# Minibinder mutants against a bacterial DUF3850 domain-containing protein

The target is a DUF3850 domain-containing protein from Bacteria.

Target sequence: MSKKHELKTDPAVFQDVYSGEKTWEIRRDDRNFCVDDCLLLLETQHTGQEMQDGKPLVYTGRAVLAHVTYVFSGPAYGLAAGWCIMSIKMVGSRS

Starting design, the first current lead: LSLKQLESILAALVRKVPRYFLSNASKKEKIKQFKEIDKELANLLKDAKKAVKKAKKSGDKKLFKDSKQLKADVKDLWRVFRKFAFQ

Predicted starting complex, target first:
Amino acid sequence: MSKKHELKTDPAVFQDVYSGEKTWEIRRDDRNFCVDDCLLLLETQHTGQEMQDGKPLVYTGRAVLAHVTYVFSGPAYGLAAGWCIMSIKMVGSRS
Amino acid sequence: LSLKQLESILAALVRKVPRYFLSNASKKEKIKQFKEIDKELANLLKDAKKAVKKAKKSGDKKLFKDSKQLKADVKDLWRVFRKFAFQ
Repeated sequence: MSKKHELKTDPAVFQDVYSGEKTWEIRRDDRNFCVDDCLLLLETQHTGQEMQDGKPLVYTGRAVLAHVTYVFSGPAYGLAAGWCIMSIKMVGSRS
Repeated sequence: LSLKQLESILAALVRKVPRYFLSNASKKEKIKQFKEIDKELANLLKDAKKAVKKAKKSGDKKLFKDSKQLKADVKDLWRVFRKFAFQ
């Protein structure tokens, strides 16, 4: 059964997906990402690193809905075990 | 409605669907929100189909191509919305 995943997304990365320039995601596969899953990419005000350094989690309110069309899982080609690369296609928009 | 107006409505729905998915409202309120968005998508698709027909008759190749793309984008959003509406 396909799943919907909510993922925090750094502002610069979010902008690259939002513009249509970035058509992939690289993530630790802590959610068992599969083809036909849906990603809800949620822009945060602060980067993951900034939040680790003490900045608060604040969502800007922007989001991208994307469909997973392909999943590649490590270990291979320098991608670590437990990590995956996903091809994504924005829903309701074409770049 | 012009193509620009329809694109604006689609952009608003592209923002509204994620907010629906994130909403922690009661089950009854989620059903109400679903019905509202579903109706908005149905109406937008109807208008997108009309825009495609009008653009084809006009002979404007760019308008026809852009209208077909709008229609496809609306269908894509609606399909995903319905697939995950109650997950």

Every structure and every binding outcome described here is calculated, and none has been measured in a laboratory.

## 1. What do the substitutions F21Q (helix 1) and D73H (helix 3) do to the binder?

Prediction: together they are predicted to weaken binding greatly, so the current lead stays. In the lead, binder Phe21 rests against target Lys4 and Leu65, while Asp73 lies against target Gly92 and Ser93. The mutant has no dependable modelled interface to compare. One inference is that polar glutamine suits the greasy Leu65 poorly, but the two changes cannot be separated.

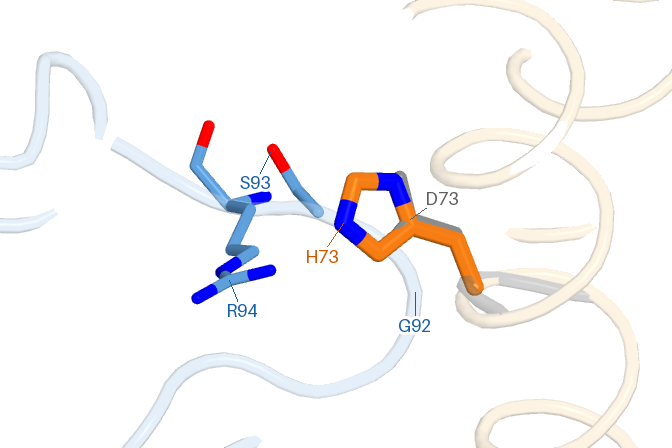
D73H laid onto the earlier design's pose, with target Gly92, Ser93 and Arg94; old side chain gray, new one orange, target residues blue. These views use one predicted model apiece and draw its polar contacts as dashes; some don't hold up in repeat predictions, and the text doesn't count them.

## 2. What if Pro18, on helix 1, becomes phenylalanine (P18F)?

Prediction: this single substitution is predicted to weaken binding severely, and the lead is unchanged. Pro18 sits against target Leu40 and Ala63. With phenylalanine there, the model settles on no reliable arrangement. Phenylalanine is apolar too, so size is the likelier problem: the bulky ring may not fit where compact proline does.

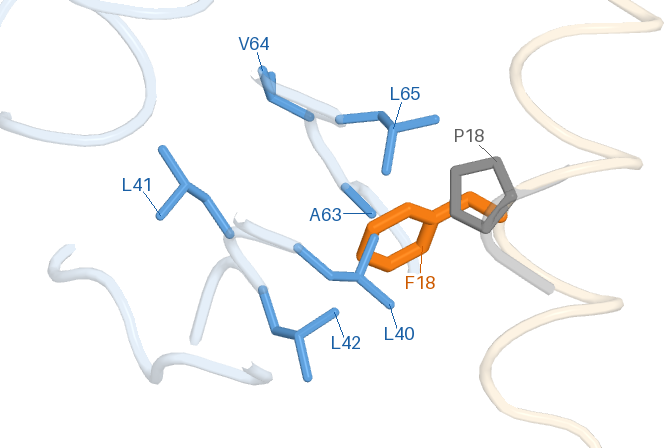
P18F laid onto the earlier design's pose, with target residues Leu40 to Leu42 and Ala63 to Leu65.

## 3. How does helix 1 respond to L10I and F21D together?

Prediction: the pair is predicted to weaken binding by a large margin and is not carried forward. Leu10 only grazes target Gly92, whereas Phe21 covers target Lys4 and Leu65. No trustworthy interface emerges for the mutant. Aspartate could in principle attract Lys4, but its charge is a poor match for Leu65, which may be what matters. The pairing leaves that unproven.

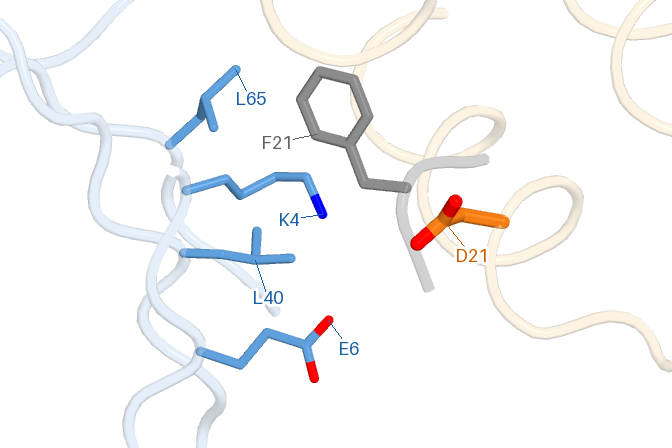
F21D laid onto the earlier design's pose, with target Lys4, Glu6, Leu40 and Leu65.

## 4. Can F21M (helix 1) and F84D (helix 3) replace two aromatic rings at once?

Prediction: binding is predicted to stay about level, so the current lead is kept. Met21 still touches target Leu65 but loses Lys4. Phe84 had covered target Ser2, Lys3, Lys4 and Cys38; Asp84 trades that for a salt bridge with Lys4. Pro18 also loses Leu40, and Gln69 loses Arg94. The new attraction between opposite charges may offset some of the lost packing.

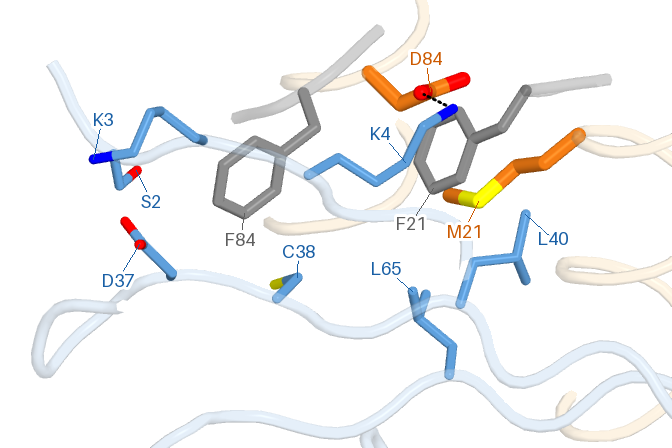
F21M and F84D, with target Ser2, Lys3, Lys4, Asp37, Cys38, Leu40 and Leu65.

## 5. What does L77W do on helix 3?

Prediction: it is predicted to weaken binding greatly, and the lead stands. Leu77 rests on target Val91. Trp77 keeps that contact and adds Leu65, yet the whole binder shifts: Pro18 and Leu22 move off Leu40 towards the target's Gly61, Arg62 and Tyr59, and Phe21 leaves Lys4. Tryptophan's size probably forces the move, so a gain at one position costs several others.

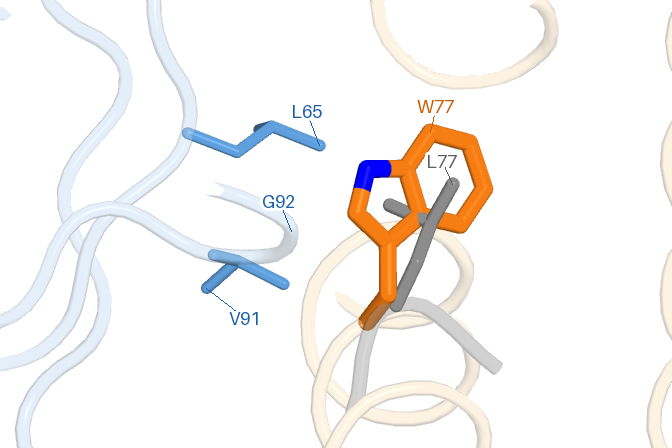
L77W, with target Leu65, Val91 and Gly92.

## 6. Does helix 1 tolerate proline at position 10 (L10P)?

Prediction: the mutant is predicted to bind far more weakly, and it is dropped. Leu10 has only a marginal contact with target Gly92, so lost contact hardly accounts for the result. The likelier cause is the helix itself, since proline cannot make the usual backbone hydrogen bond within it. No reliable interface is modelled.

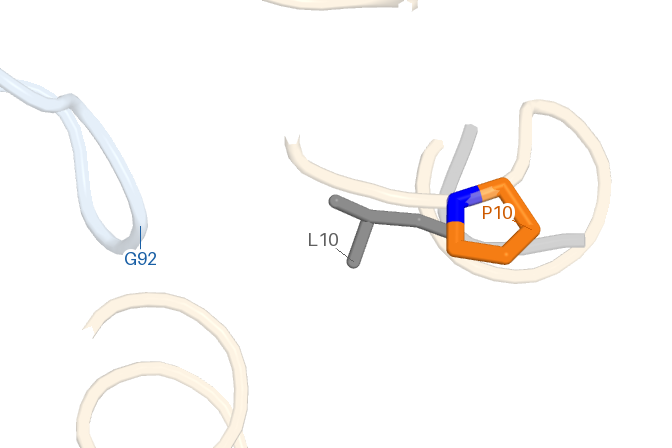
L10P, with target Gly92.

## 7. What happens when V14D and F21N both put polar groups on helix 1?

Prediction: the two are predicted to weaken binding strongly, and the current lead remains. Val14 lies on target Gly92, and Phe21 on Lys4 and Leu65. The mutant yields no interface worth reading. Both substitutions swap an apolar side chain for a polar or charged one, a plausible cause, though neither is tested alone.

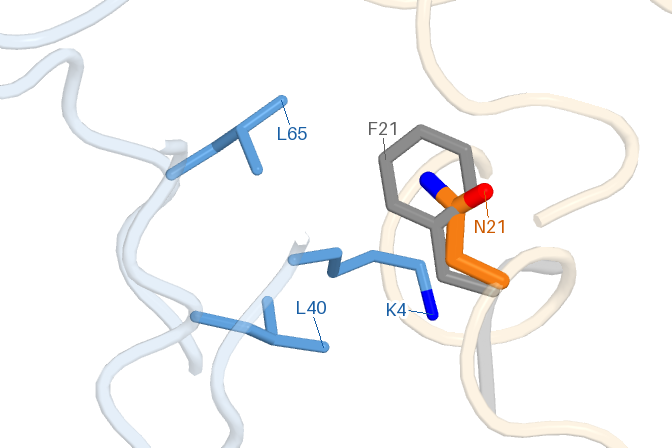
F21N laid onto the earlier design's pose, with target Lys4, Leu40 and Leu65.

## 8. Is the binder helped by F21Y (helix 1) with F84S (helix 3)?

Prediction: no, binding is predicted to weaken by a wide margin, and the lead is retained. Tyrosine keeps a ring at position 21, but serine removes most of the side chain that covers target Ser2, Lys3, Lys4 and Cys38. That loss of size may contribute. With no dependable modelled contacts, the share of each substitution is unknown.

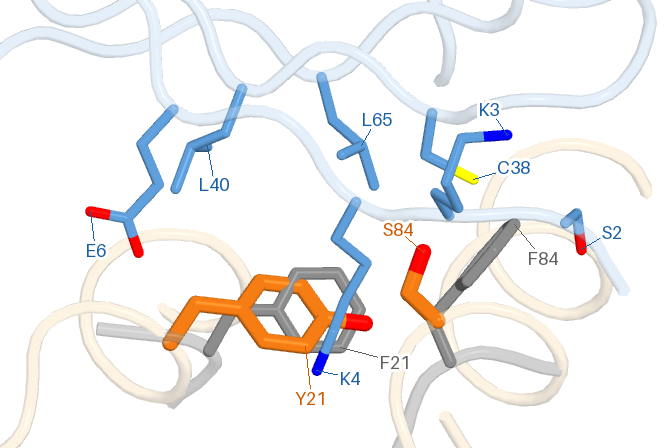
F21Y and F84S, with target Ser2, Lys3, Lys4, Glu6, Cys38, Leu40 and Leu65.

## 9. How do F21V (helix 1) and L77H (helix 3) fare as a pair?

Prediction: they are predicted to weaken binding greatly, so nothing is carried forward. Valine is apolar but smaller than the phenylalanine that reaches target Lys4 and Leu65. Histidine is more polar than the leucine that meets target Val91. Either mismatch could matter; the model offers no firm interface to decide between them.

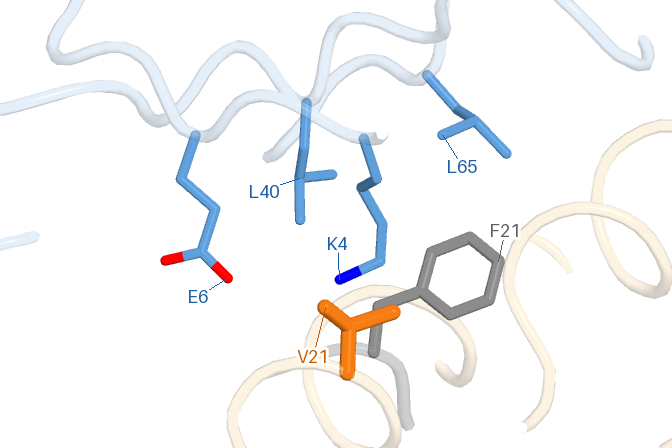
F21V laid onto the earlier design's pose, with target Lys4, Glu6, Leu40 and Leu65.

## 10. What do K4N (helix 1) and D73E (helix 3) change?

Prediction: the pair is predicted to strengthen binding, and this mutant becomes the current lead. Binder residue 4 has no lasting target contact before or after. Glu73 keeps Asp73's contacts with target Gly92 and Ser93 and adds Arg94, through packing, a salt bridge and a hydrogen bond to its backbone. The longer acidic side chain probably reaches the positive arginine better, though K4N is not tested separately.

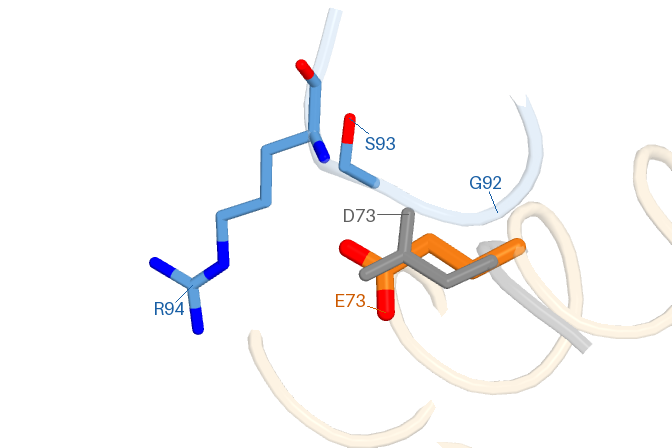
D73E, with target Gly92, Ser93 and Arg94.

## 11. Can helix 3 take Q69T and F84Y?

Prediction: binding is predicted to be nearly unchanged, and the current lead is not replaced. Thr69 still touches target Arg94. Tyr84 keeps Lys3, Lys4 and Cys38 but loses Ser2, and Gln87 loses its hydrogen bonds to the backbone of Ser2 and Lys4. Phe21 gains Leu40 while Leu22 gives it up. Tyrosine's retained ring may explain why most of the packing at position 84 survives.

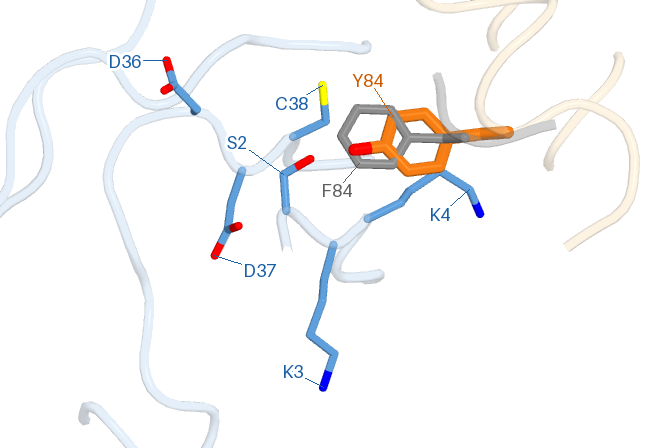
F84Y, with target Ser2, Lys3, Lys4, Asp36, Asp37 and Cys38.

## 12. What if V14E (helix 1) and F84D (helix 3) add two acids?

Prediction: this mutant is predicted to bind much more weakly, and the lead holds. Val14 had rested on target Gly92, and Phe84 on Ser2, Lys3, Lys4 and Cys38. No reliable replacement contacts are modelled. F84D came out level beside F21M in an earlier background, so a charge at position 14 is a reasonable suspect, but only a suspect.

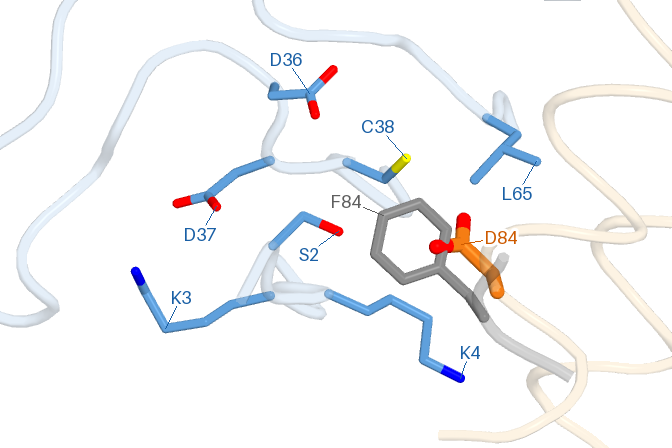
F84D, with target Ser2, Lys3, Lys4, Asp36, Asp37, Cys38 and Leu65.

## 13. How do P18M (helix 1) and E73Q (helix 3) compare with the current lead?

Prediction: they are predicted to weaken binding, clearly but not drastically, and are not kept. Met18 gives up target Leu40 for Ala63, Val64 and Leu65. Gln73 still meets Gly92 and Ser93 but loses Arg94, and Asp76 loses His67. Glutamine carries no charge, which likely accounts for the missing salt bridge; P18M may add to the harm.

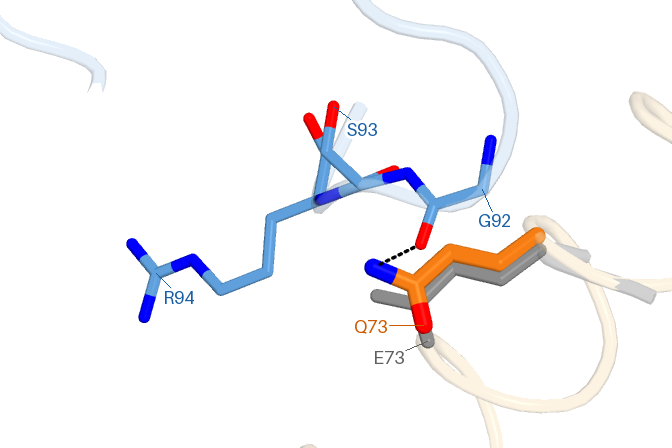
E73Q, with target Gly92, Ser93 and Arg94.

## 14. What do A11Q and L22R bring to helix 1?

Prediction: together they are predicted to strengthen binding, and the mutant becomes the current lead. Ala11 has no lasting contact, while Gln11 lightly touches target Gly92 and Ser93. Arg22 keeps Leu22's packing on target Leu40 and Leu42 and adds a salt bridge with Glu6. That pairing of opposite charges is a likely source of the gain, though the two substitutions are not separated.

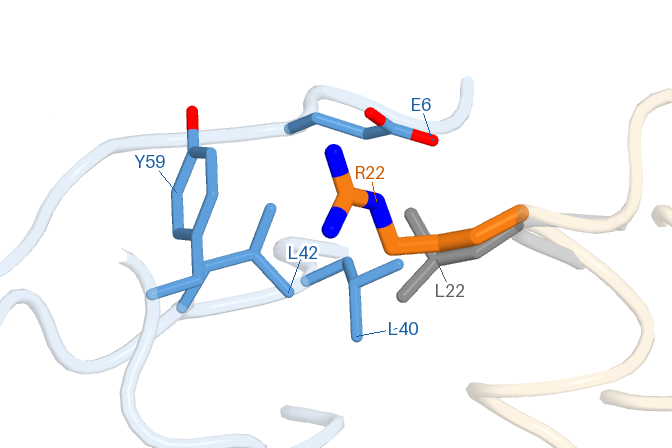
L22R, with target Glu6, Leu40, Leu42 and Tyr59.

## 15. Will leucine serve at two positions, P18L (helix 1) and F84L (helix 3)?

Prediction: the pair is predicted to weaken binding greatly, leaving the lead in place. Leu18 keeps target Leu40, Ala63 and Leu65. Leu84 loses Lys3 but keeps Ser2, Lys4 and Cys38, and its backbone hydrogen-bonds to Lys4. Elsewhere, Val17 loses Leu65 and Asp76 loses His67. These modest changes do not explain so large a drop.

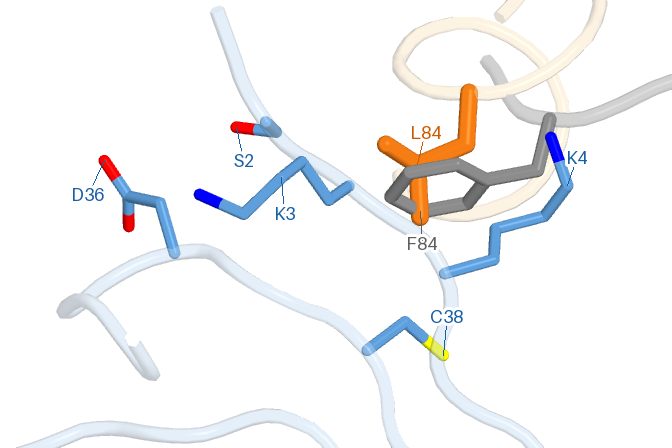
F84L, with target Ser2, Lys3, Lys4, Asp36 and Cys38.

## 16. What follows from D76S and V80Y on helix 3?

Prediction: binding is predicted to weaken, and the current lead is kept. Asp76 had packed on and hydrogen-bonded to target His67; Ser76 merely brushes Val91. Tyr80 takes over a hydrogen bond to His67 and adds Cys38, but Val17 and Pro18 lose Leu65. Tyrosine's bulk may disturb that neighboring packing.

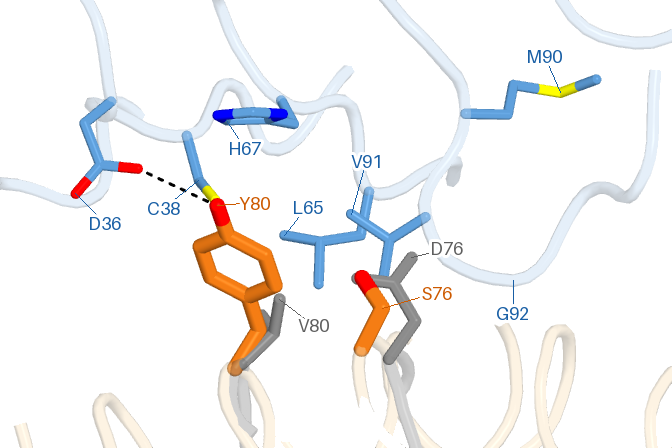
D76S and V80Y, with target Asp36, Cys38, Leu65, His67, Met90, Val91 and Gly92.

## 17. Can V17M and F21I reshape the apolar face of helix 1?

Prediction: they are predicted to weaken binding, so the lead is unchanged. Met17 and Ile21 both still touch target Leu65, but Ile21 misses Lys4, perhaps because it is smaller than phenylalanine. Nearby, Val14 loses Gly92, Pro18 loses Leu40 and Arg22 loses its salt bridge with Glu6. A new salt bridge from Glu73 to Lys89 does not make up for this.

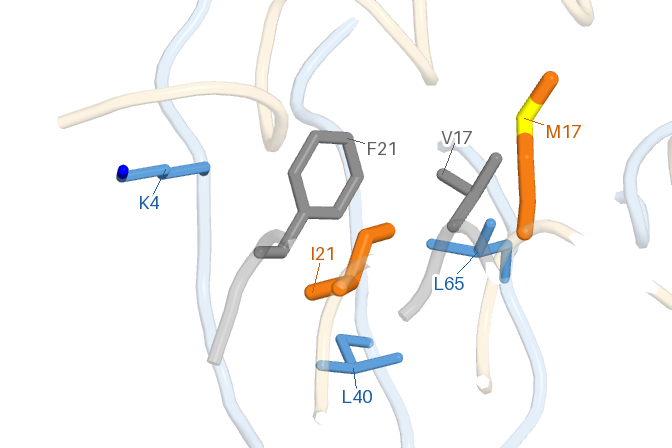
V17M and F21I, with target Lys4, Leu40 and Leu65.

## 18. What do F84M (helix 3) and Q87E (the end loop) do?

Prediction: the mutant is predicted to bind far more weakly and is set aside. Met84 keeps target Lys4 and Cys38 but loses Ser2 and Lys3. Gln87 had hydrogen-bonded to the backbone of Ser2 and Lys4; Glu87 only skims them. Phe21 also loses Lys4 and Leu65. Glutamate's charge should suit nearby lysines, so lost contacts seem the likelier cause.

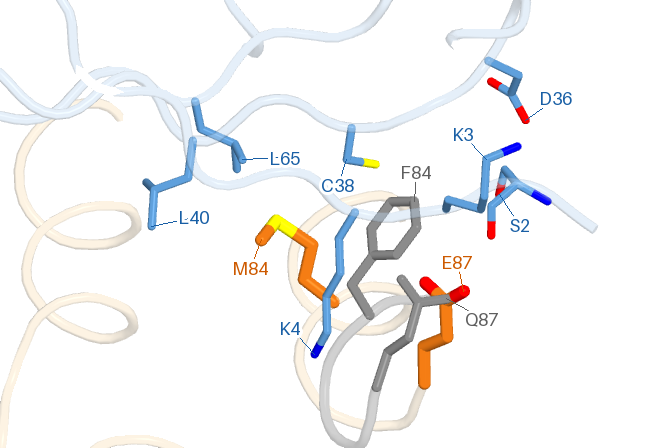
F84M and Q87E, with target Ser2, Lys3, Lys4, Asp36, Cys38, Leu40 and Leu65.

## 19. What does Q69K do on helix 3?

Prediction: this lone substitution is predicted to strengthen binding, and the mutant becomes the current lead. Gln69 barely meets target Ser95, while Lys69 packs against it, perhaps helped by its longer side chain. Glu7 and Gln11 now also pack on Arg94, and Glu73 gains a hydrogen bond to the backbone of Gly92.

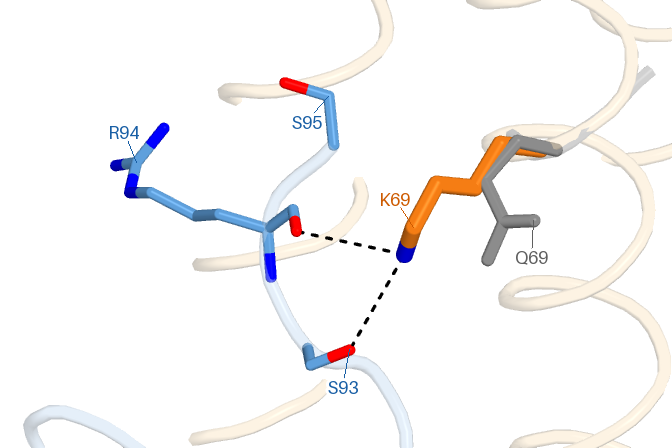
Q69K, with target Ser93, Arg94 and Ser95.

## Which design stands at the end?

The last mutant is the overall best, predicted to bind far more strongly than the start. It carries K4N, A11Q, L22R, Q69K and D73E.

Final design: LSLNQLESILQALVRKVPRYFRSNASKKEKIKQFKEIDKELANLLKDAKKAVKKAKKSGDKKLFKDSKKLKAEVKDLWRVFRKFAFQ

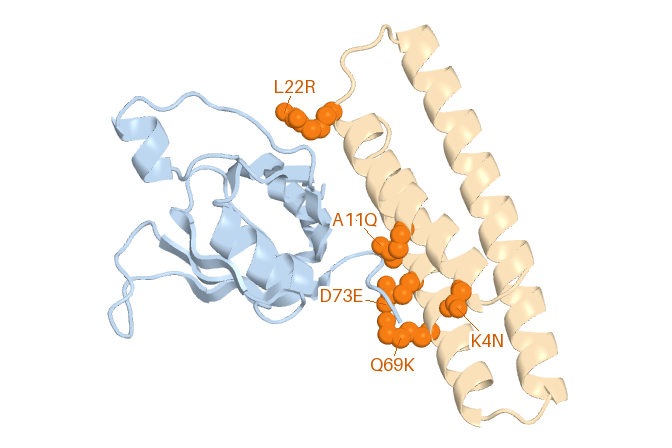
The whole final complex, target pale blue and binder pale orange, with side chains that differ from the start as orange spheres.

## What does this target want from a binder?

The predictions favor a compact, apolar face on helix 1. Val14, Val17, Pro18 and Phe21 meet target Leu40, Ala63, Leu65 and Gly92. At position 18, phenylalanine alone is very harmful, and methionine and leucine appear only in weaker pairs, so proline is the safest choice. No replacement for Phe21 gives a gain, though all were tested in pairs and methionine came out level in one. Acids at position 14 appear only in failing pairs. Proline at position 10 is best avoided.

Around that face, charge should be matched. Arginine at position 22 suits target Glu6 while still covering Leu40 and Leu42. Glutamate at 73 suits the stretch from Gly92 to Arg94, where histidine and glutamine sit in weaker pairs. Lysine at 69 has the clearest support, having been tested alone.

On helix 3, Leu77 fits target Val91, and tryptophan there is too disruptive. Asp76 is worth keeping for His67, although its loss was never isolated. Position 84 is less settled: phenylalanine remains in the best design, tyrosine and aspartate each came out level in one pair, and serine, leucine and methionine appear only in much weaker ones. Gln87 is a sensible partner for the backbone of target Ser2 and Lys4.